The target was an IDEAL domain-containing protein from Paenibacillus, or possibly one domain of it. Its binding site lay on helices and combined hydrophobic side chains with charged ones, many of them basic.

Target sequence: MHRRQWLAAYEKLVLLSDEYSRRIATCKEIIEVVIGGVYRSQVNWHQETLSEIIAAILDIQYSLELKLRLIEAEKAFLARLIDRNSDNH

Starting antibody Fv: VH: EVQLVESGGGLVQPGGSLRLSCAASGFTFDEFPMHWVRQAPGKGLEWVGLIITNSGSTIYDPKFQDRATISADNSKNTAYLQMNSLRAEDTAVYYCARIFIFYRDYWGQGTLVTVSS VL: DIQMTQSPSSLSASVGDRVTITCRASRDIDDFLNWYQQKPGKAPKVLIYYADSLEEGVPSRFSGSGSGTDYTLTISSLQPEDFATYYCLQRYDNVSTFGQGTKVEIK

Modelled complex:
């Protein structure tokens, strides 16, 4: 009973960590597109505005990375509970 | 079993500081967040902040950011809350807790801090 | 900070009544919401985590529902041991916030 509940919670955390990893990857990819666009663009973009946009995306990315760290810590905790109770025999 | 025991409460003068301890027992103090939550008498729960114990990463409610410090000593399985510049409004029961997304919480019984002349 | 507005602040109900408590978040919190019960002189106890997952050992008369910004705790048939104060907690943002609480009194 407890082990089944822990496995279900662990599976939900895996899905959640995958979602947050995709969100972080999106932030990184958008920054790369913006930087690549500056390099390829023949229009001179306003540098202060560009810096502000990149900083805002990095703030979002940082917040997501902190949340992912919390999710990963809980996954590791549940994994240890699952393993300990599997090995009691 | 996990047990959390807060200590360090008591009477403090206005302008003073508090340093609370949260000792964890029942298993090793591994990578999991420790939260601090307080409750003024007759009032609601107020989240103060957390620490991820192995990395030392901390997050605070902005109202405490400039006067609170959360830390941990992993060799002692203990988390700490330091608060400075105390006022009467900081009178509260202070809890440490392990709050999860998909697992049961563990809470201490709390320690009372009274800020009074 | 994400603001959590909890309704009602208090209520009186009879044993057997259906009780509904709501929390509204100032933004979408993606089901990162816990419900807590607190009795006088005790630490809070989690009832429901992740919006609708019932904690082990919590009676099935408790249920959680909602999504996005609007979440509900329901007690289908109030029992004498259910008088307490109930809180929601959002965990979506890195800074967590509680609702202000709902005191449930038995008529």
């Amino acid at each position: 009973m407890h082990r089944r509940q822990w496995l279900a919670a662990y599976e939900k955390l895996v899905l959640l960590s995958d979602e947050y990893s995709r969100r972080i990857a999106t932030c990184k990819e958008i920054i790369e597109v913006v930087i690549g666009g500056v390099y390829r663009s023949q229009v001179n973009w306003h540098q202060e505005t560009l810096s502000e946009i990149i900083a805002a995306i990095l703030d979002i990315q940082y917040s997501l990375e902190l949340k992912l760290r919390l999710i990963e810590a809980e996954k590791a905790f549940l994994a240890r509970l699952i393993d300990r109770n599997s090995d009691n025999h | 079993e996990v047990q959390l025991v807060e200590s360090g409460g008591g009477l403090v003068q206005p302008g003073g500081s508090l340093r609370l301890s949260c000792a964890a027992s029942g298993f090793t103090f591994d990578e999991f967040p420790m939260h601090w939550v307080r409750q003024a008498p007759g009032k609601g729960l107020e989240w103060v902040g957390l620490i991820i114990t192995n990395s030392g990463s901390t997050i605070y409610d902005p109202k405490f950011q400039d006067r609170a410090t959360i830390s941990a000593d992993n060799s002692k399985n203990t988390a700490y809350l330091q608060m400075n510049s105390l006022r009467a409004e900081d009178t509260a029961v202070y809890y440490c807790a392990r709050i999860f997304i998909f697992y049961r919480d563990y809470w201490g019984q709390g320690t009372l801090v009274t800020v009074s002349s | 900070d994400i603001q959590m507005t909890q309704s009602p602040s208090s209520l009186s109900a009879s044993v057997g009544d259906r009780v509904t408590i709501t929390c509204r978040a100032s933004r979408d919190i993606d089901d990162f919401l816990n419900w807590y019960q607190q009795k006088p002189g005790k630490a809070p106890k989690v009832l429901i985590y992740y919006a609708d997952s019932l904690e082990e050992g919590v009676p099935s008369r408790f249920s959680g529902s909602g999504s996005g910004t609007d979440y509900t705790l329901t007690i289908s048939s109030l029992q004498p041991e259910d008088f307490a104060t109930y809180y929601c907690l959002q965990r979506y943002d890195n800074v967590s916030t509680f609702g202000q609480g709902t005191k449930v009194e038995i008529k």

All structures here were computed, and every statement about binding reflects calculation rather than experiment. Residues are numbered sequentially along each chain; those marked VH or VL belong to the antibody, and all others to the target.

In the starting model, CDR-H3 lay against Trp6, Ala9, Lys12, Leu13, Glu74, Phe77, Leu78 and Leu81. CDR-H2 covered Leu66, Arg69 and Leu70, while CDR-L3 met Ser63 and Lys67. Each variant was compared with the best design so far, called the reference.

The first swap, VL Arg91→Lys in CDR-L3, replaced a residue that made a backbone hydrogen bond to Lys67 but placed its own positive charge nearby. The modelled interface improved, and the swap was carried forward. The bond persisted without the close approach of like charges, although VH Ile52 lost contact with Arg69. Since lysine is also positive, the gain probably came from where the charge sat.

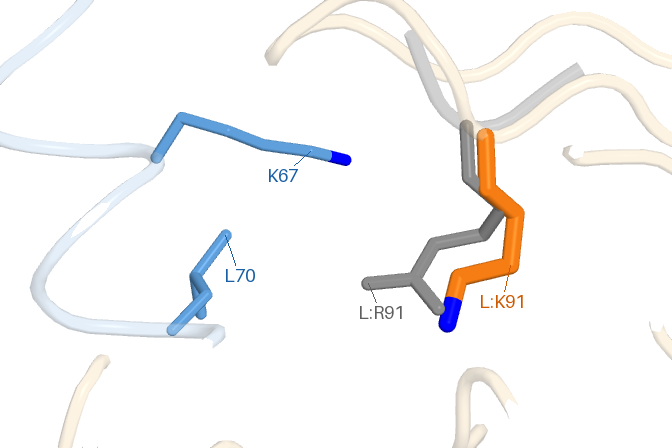
VL Arg91→Lys beside Lys67 and Leu70, with the old side chain gray, the new one orange and target residues blue. The close-ups each come from a single predicted structure, whose polar contacts are dashed; the description keeps to bonds found in a majority of the models.

VH Ile101→Arg altered a CDR-H3 residue that packed against Glu74 and bonded to it through the backbone. The swap was predicted to be severely harmful. The complex could not be modelled with confidence, so no contacts explain the result, though a long, charged side chain may have fitted poorly here.

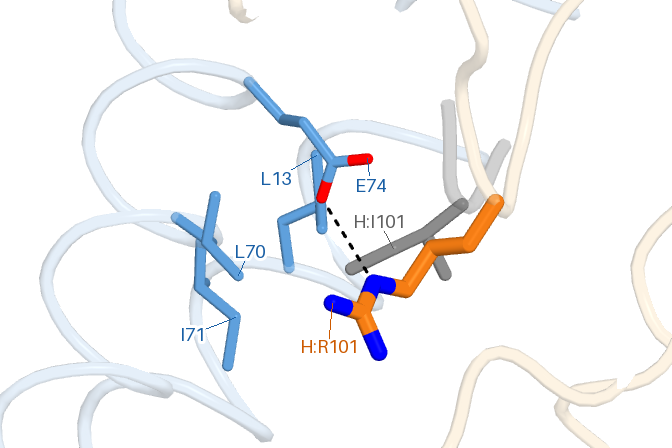
VH Ile101→Arg with Leu13, Leu70, Ile71 and Glu74.

VL Asn94→Asp changed a CDR-L3 residue that hydrogen-bonded to Ser63, including its backbone, and touched Leu66. This was expected to reduce affinity. Aspartate still bonded to Ser63 but lost the backbone bond and Leu66, while VH Leu50 left Leu70. The likely cause was that a carboxylate, unlike an amide, cannot donate a hydrogen bond.

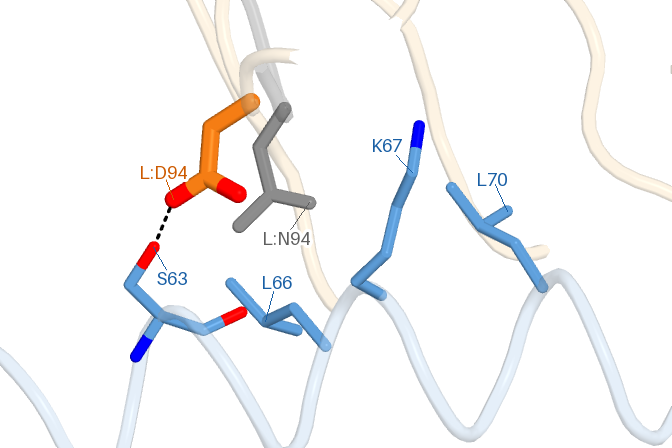
VL Asn94→Asp with Ser63, Leu66 and Lys67.

In CDR-L1, VL Phe32→Glu removed a ring that rested on Leu16 and Lys67. The swap was predicted to be beneficial and joined the reference. Glutamate formed a salt bridge with Lys67, and VH Ile52 regained Arg69. Pairing the lysine's charge was apparently worth more than the ring's packing.

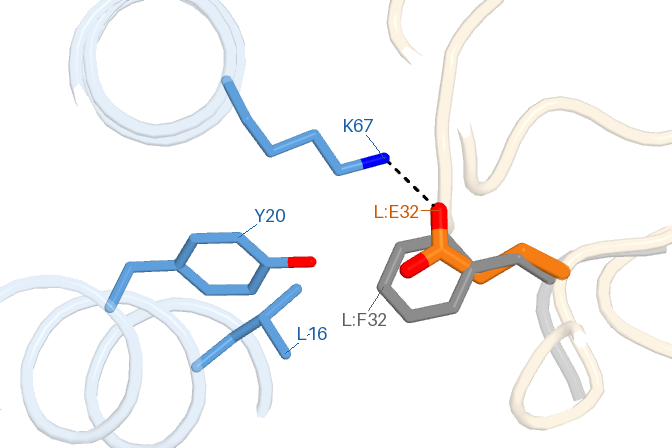
VL Phe32→Glu with Leu16, Tyr20 and Lys67.

VH Tyr103→Arg replaced the CDR-H3 ring lying against Trp6, Phe77 and Leu81. The modelled interface deteriorated sharply. Arginine retained only Phe77, suggesting that this hydrophobic patch offered little to offset the cost of burying a charge.

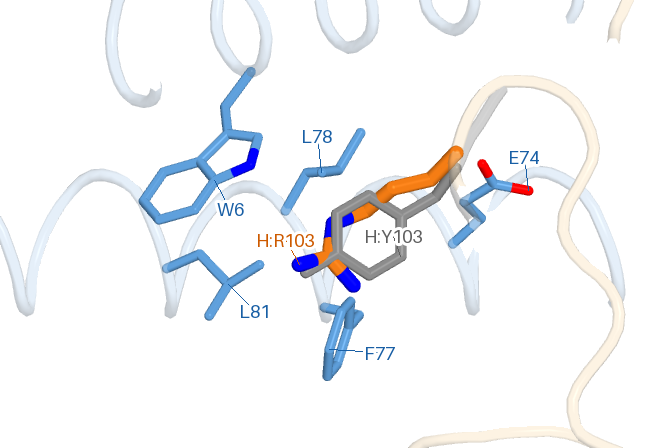
VH Tyr103→Arg with Trp6, Phe77, Leu78 and Leu81.

One variant combined VH Phe32→Tyr, VH Ile59→Phe and VL Lys91→Asp, at positions that respectively touched Phe77, touched Leu66 and made a backbone bond to Lys67. It was predicted to be strongly deleterious. The latter two interactions survived, but VH Tyr32 found no stable partner. Despite new contacts with Lys12 and Tyr20, VH packing on Arg69, Leu70 and Arg80 thinned. The binder may have shifted, though no single swap could be blamed.

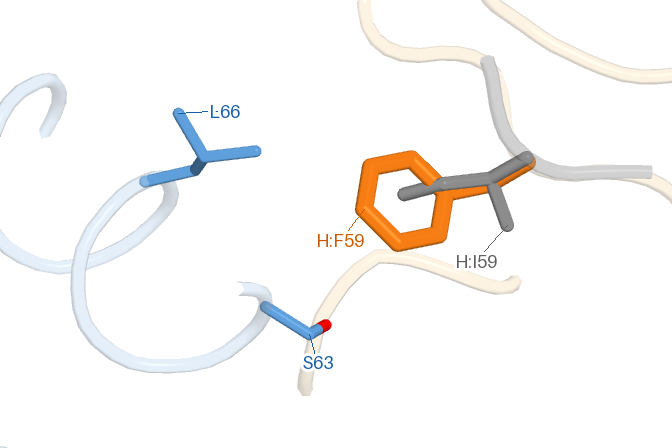
VH Ile59→Phe near Ser63 and Leu66, with the old binder overlaid on the new pose.

VH Tyr103→Asp put a short acid in place of the ring contacting Trp6, Phe77 and Leu81. Affinity was expected to fall steeply. Aspartate only grazed the patch and nearby Glu74, so either sign of charge seemed unsuitable there.

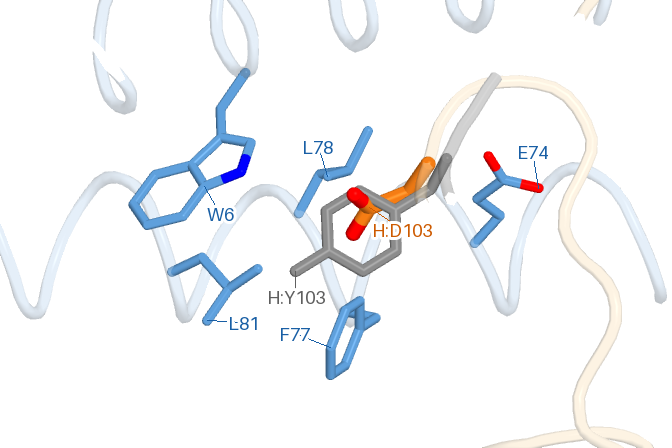
VH Tyr103→Asp with Trp6, Glu74, Phe77 and Leu81.

VH Tyr103→Met exchanged the same ring for a flexible, nonpolar chain. The swap was predicted to be neutral, and the reference kept tyrosine. Methionine packed against Phe77 and Leu78, implying that the position needed hydrophobic bulk more than aromaticity.

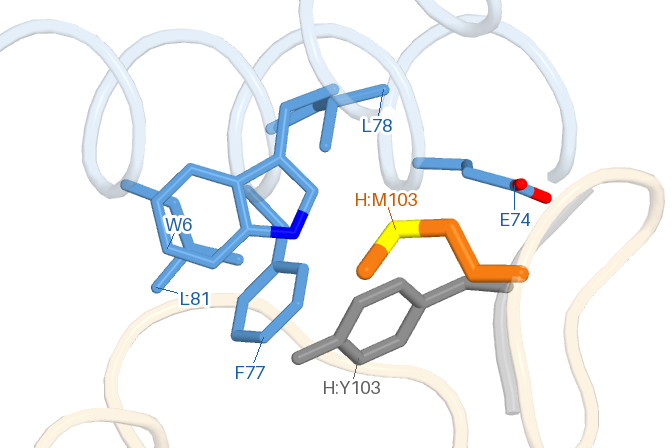
VH Tyr103→Met with Trp6, Phe77, Leu78 and Leu81.

VH Ile59→Val shortened a CDR-H2 side chain that touched Leu66. It was predicted to be harmless but offered no gain and was not kept. Valine still reached Leu66, so the extra carbon seemed dispensable, although VH Glu31 lost its contact with Arg80.

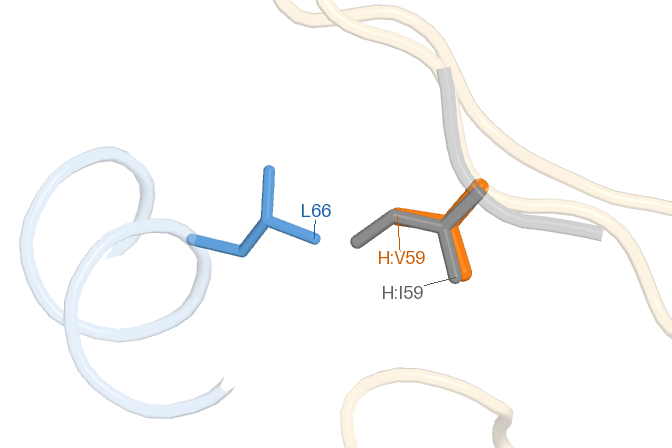
VH Ile59→Val beside Leu66.

VH Leu50→Asp, VH Ile101→Leu and VH Phe102→Trp were made together. The first position packed on Leu70, the other two made backbone bonds to Glu74, and VH Phe102 also covered Ala9, Lys12 and Leu13. The modelled interface deteriorated greatly. Both CDR-H3 replacements preserved those interactions, but the aspartate had no lasting contact and VH Ile52 left Arg69 and Leu70. Uncovering Leu70 was a plausible cause, though it was not isolated.

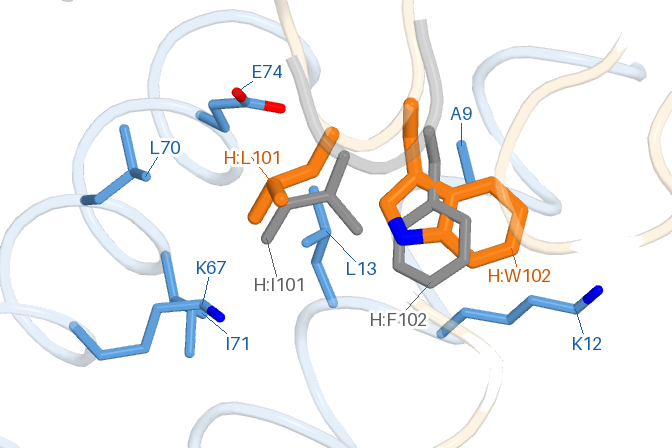
VH Phe102→Trp and VH Ile101→Leu with Ala9, Lys12, Leu13 and Glu74.

VH Phe100→Asn replaced a CDR-H3 ring that packed against Glu74 and Phe77. This was predicted to be harmful. Asparagine hydrogen-bonded to Glu74 but no longer reached Phe77, and VH Leu50 lost Leu70. The new bond apparently did not repay the lost hydrophobic contact.

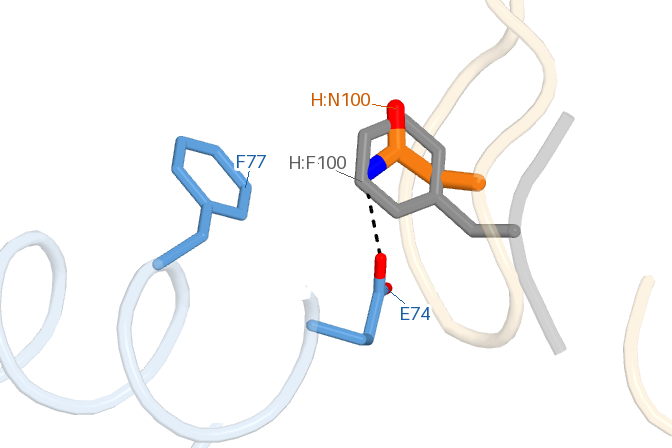
VH Phe100→Asn with Glu74 and Phe77.

In CDR-L3, VL Tyr92→Pro altered another residue with a backbone bond to Lys67. The swap was expected to reduce affinity greatly. The bond disappeared, and proline scarcely reached Tyr20 or Lys67, perhaps because its rigid ring reshaped the loop.

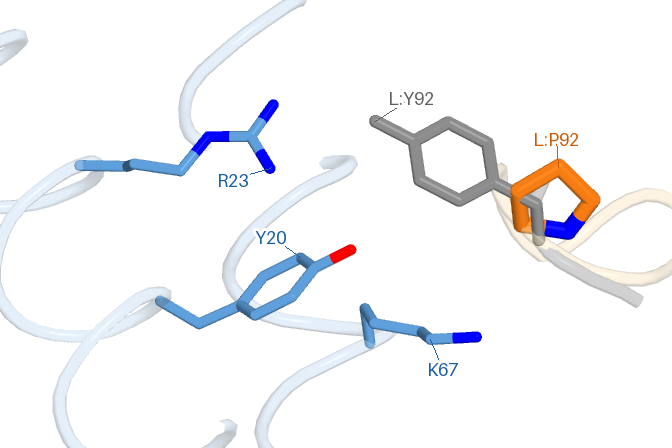
VL Tyr92→Pro with Tyr20, Arg23 and Lys67.

Another variant joined VH Ile52→Glu, VH Phe102→Arg and VH Tyr103→His. The old residues covered, respectively, Arg69 and Leu70, the surface around Leu13, and the patch around Phe77. The combination was predicted to be deleterious. Glutamate formed a salt bridge with Arg69 and arginine kept the contacts of VH Phe102, but histidine held only Phe77, and both CDR-H2 contacts with Leu70 vanished. The combined loss of nonpolar packing probably outweighed the salt bridge.

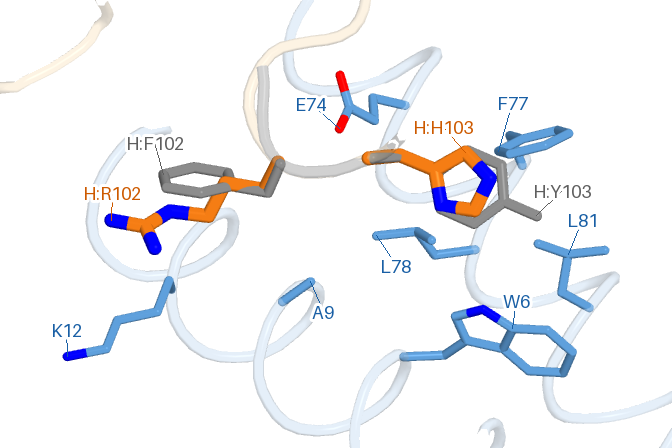
VH Phe102→Arg and VH Tyr103→His with Trp6, Lys12, Glu74 and Phe77.

VL Asn94→Trp replaced the amide that, in the reference, bonded to the backbones of Ser63 and Lys67. The modelled interface deteriorated markedly. Tryptophan packed on Leu66 but made neither bond. Together with the aspartate result, this suggested a need for a compact hydrogen-bond donor.

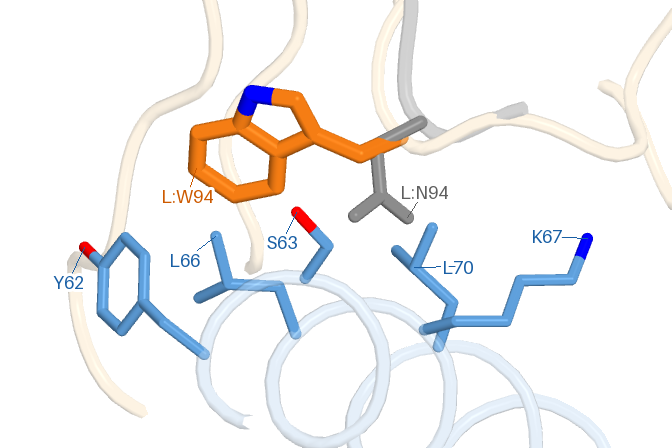
VL Asn94→Trp with Ser63, Leu66 and Lys67.

VH Phe100→Gly, VH Ile101→Leu and VL Ser53→Glu changed, respectively, the ring on Glu74 and Phe77, a backbone partner of Glu74, and a CDR-L2 residue with no persistent contact. Together they were predicted to be harmful. Leucine kept the backbone bond and glutamate paired with Lys12, but glycine hardly met Glu74 and lost Phe77. The missing ring was the likeliest cause, consistent with VH Phe100→Asn.

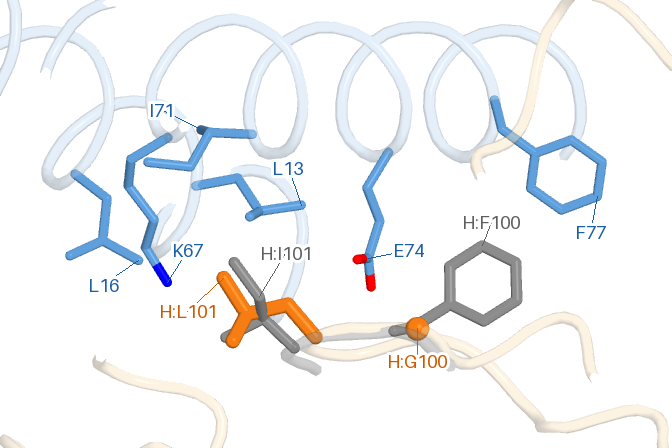
VH Ile101→Leu and VH Phe100→Gly with Leu13, Glu74 and Phe77.

VH Pro33→Phe, VH Tyr103→Arg and VL Tyr92→Arg replaced residues engaging Leu70, the Phe77 patch and Lys67, respectively. A large loss of affinity was expected. Phenylalanine spread over Leu70, Ala73 and Glu74, while VH Arg103 touched Trp6 and Leu78. VL Arg92 traded the Lys67 bond for one to Tyr20 and approached the like-charged Arg23. VH Tyr103→Arg had been very costly alone and might have accounted for the result.

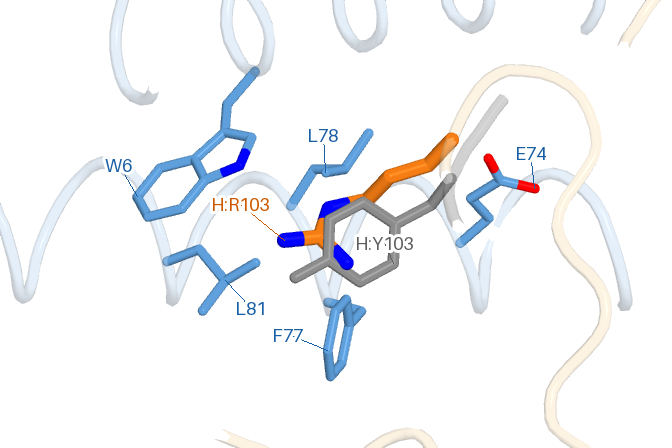
VH Tyr103→Arg with Trp6, Phe77, Leu78 and Leu81.

VH Phe27→Leu altered a CDR-H1 residue that by then lacked a stable contact, and came with VH Phe100→Lys, at Glu74 and Phe77, and VH Phe102→Tyr, at Ala9, Lys12, Leu13 and Glu74. The variant was predicted to be highly deleterious. Yet leucine reached Phe77 and the other replacements kept their partners, so the contacts did not explain the loss. A partly buried charge on VH Lys100 was one possibility.

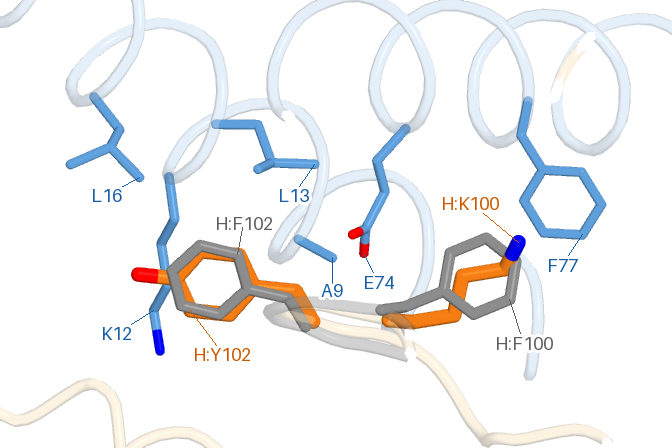
VH Phe102→Tyr and VH Phe100→Lys with Lys12, Leu13, Glu74 and Phe77.

VH Phe32→Tyr and VH Pro33→Val changed CDR-H1 residues resting on Phe77 and Leu70, while VH Ser57→Glu replaced a CDR-H2 hydrogen-bond partner of Arg69. The set was expected to enhance affinity and became the reference. Tyrosine and valine maintained the packing, and glutamate formed a salt bridge with Arg69 while also touching Leu66. VH Thr28 bonded to Arg80 and VH Glu31 moved from Arg80 to Ala76, although VH Ile52 lost Arg69 and VL Asn94 lost Lys67. Adding a salt bridge with Leu70 still covered probably helped, but no swap could be credited alone.

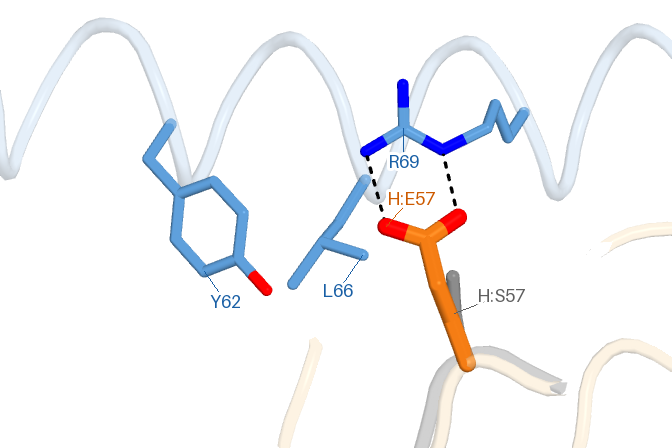
VH Ser57→Glu with Tyr62, Leu66 and Arg69.

This reference was the best design overall, carrying VL Arg91→Lys, VL Phe32→Glu, VH Phe32→Tyr, VH Pro33→Val and VH Ser57→Glu. Its interface was modelled with confidence and was predicted to be far better than that of the starting design.

Final sequence: VH: EVQLVESGGGLVQPGGSLRLSCAASGFTFDEYVMHWVRQAPGKGLEWVGLIITNSGETIYDPKFQDRATISADNSKNTAYLQMNSLRAEDTAVYYCARIFIFYRDYWGQGTLVTVSS VL: DIQMTQSPSSLSASVGDRVTITCRASRDIDDELNWYQQKPGKAPKVLIYYADSLEEGVPSRFSGSGSGTDYTLTISSLQPEDFATYYCLQKYDNVSTFGQGTKVEIK

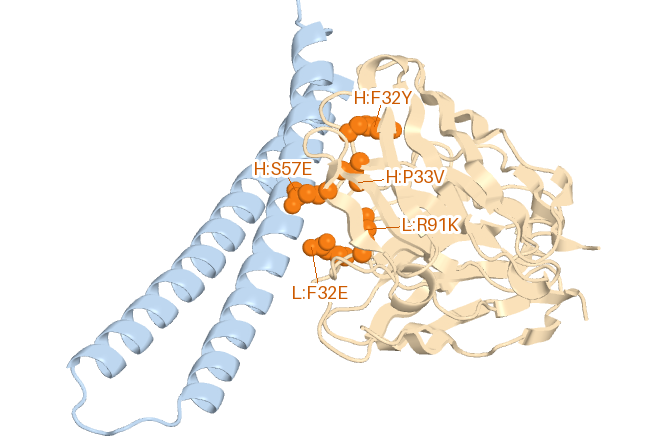
The final complex, with the target pale blue, the binder pale orange and side chains that differ from the start as orange spheres.

The predictions favored a hydrophobic centre flanked by acids that paired with the target's basic residues. CDR-H3 carried the centre, with phenylalanine at VH 100 against Phe77, tyrosine or methionine at VH 103 on the same patch, and backbone bonds from VH Ile101 and VH Phe102 to Glu74. Nonpolar side chains at VH 33, 50 and 52 covered Leu70, and isoleucine or valine at VH 59 served for Leu66. Around these, the models preferred glutamate at VL 32 for Lys67 and, less certainly, at VH 57 for Arg69. In CDR-L3 they favored lysine over arginine at VL 91, an intact backbone bond to Lys67 at VL 92, and asparagine at VL 94 for Ser63. They disfavored charge at VH 103, arginine at VH 101, loss of the VH 100 ring, proline at VL 92, and an acid or bulky ring at VL 94. New salt bridges did not rescue variants that also uncovered Leu70 or Phe77.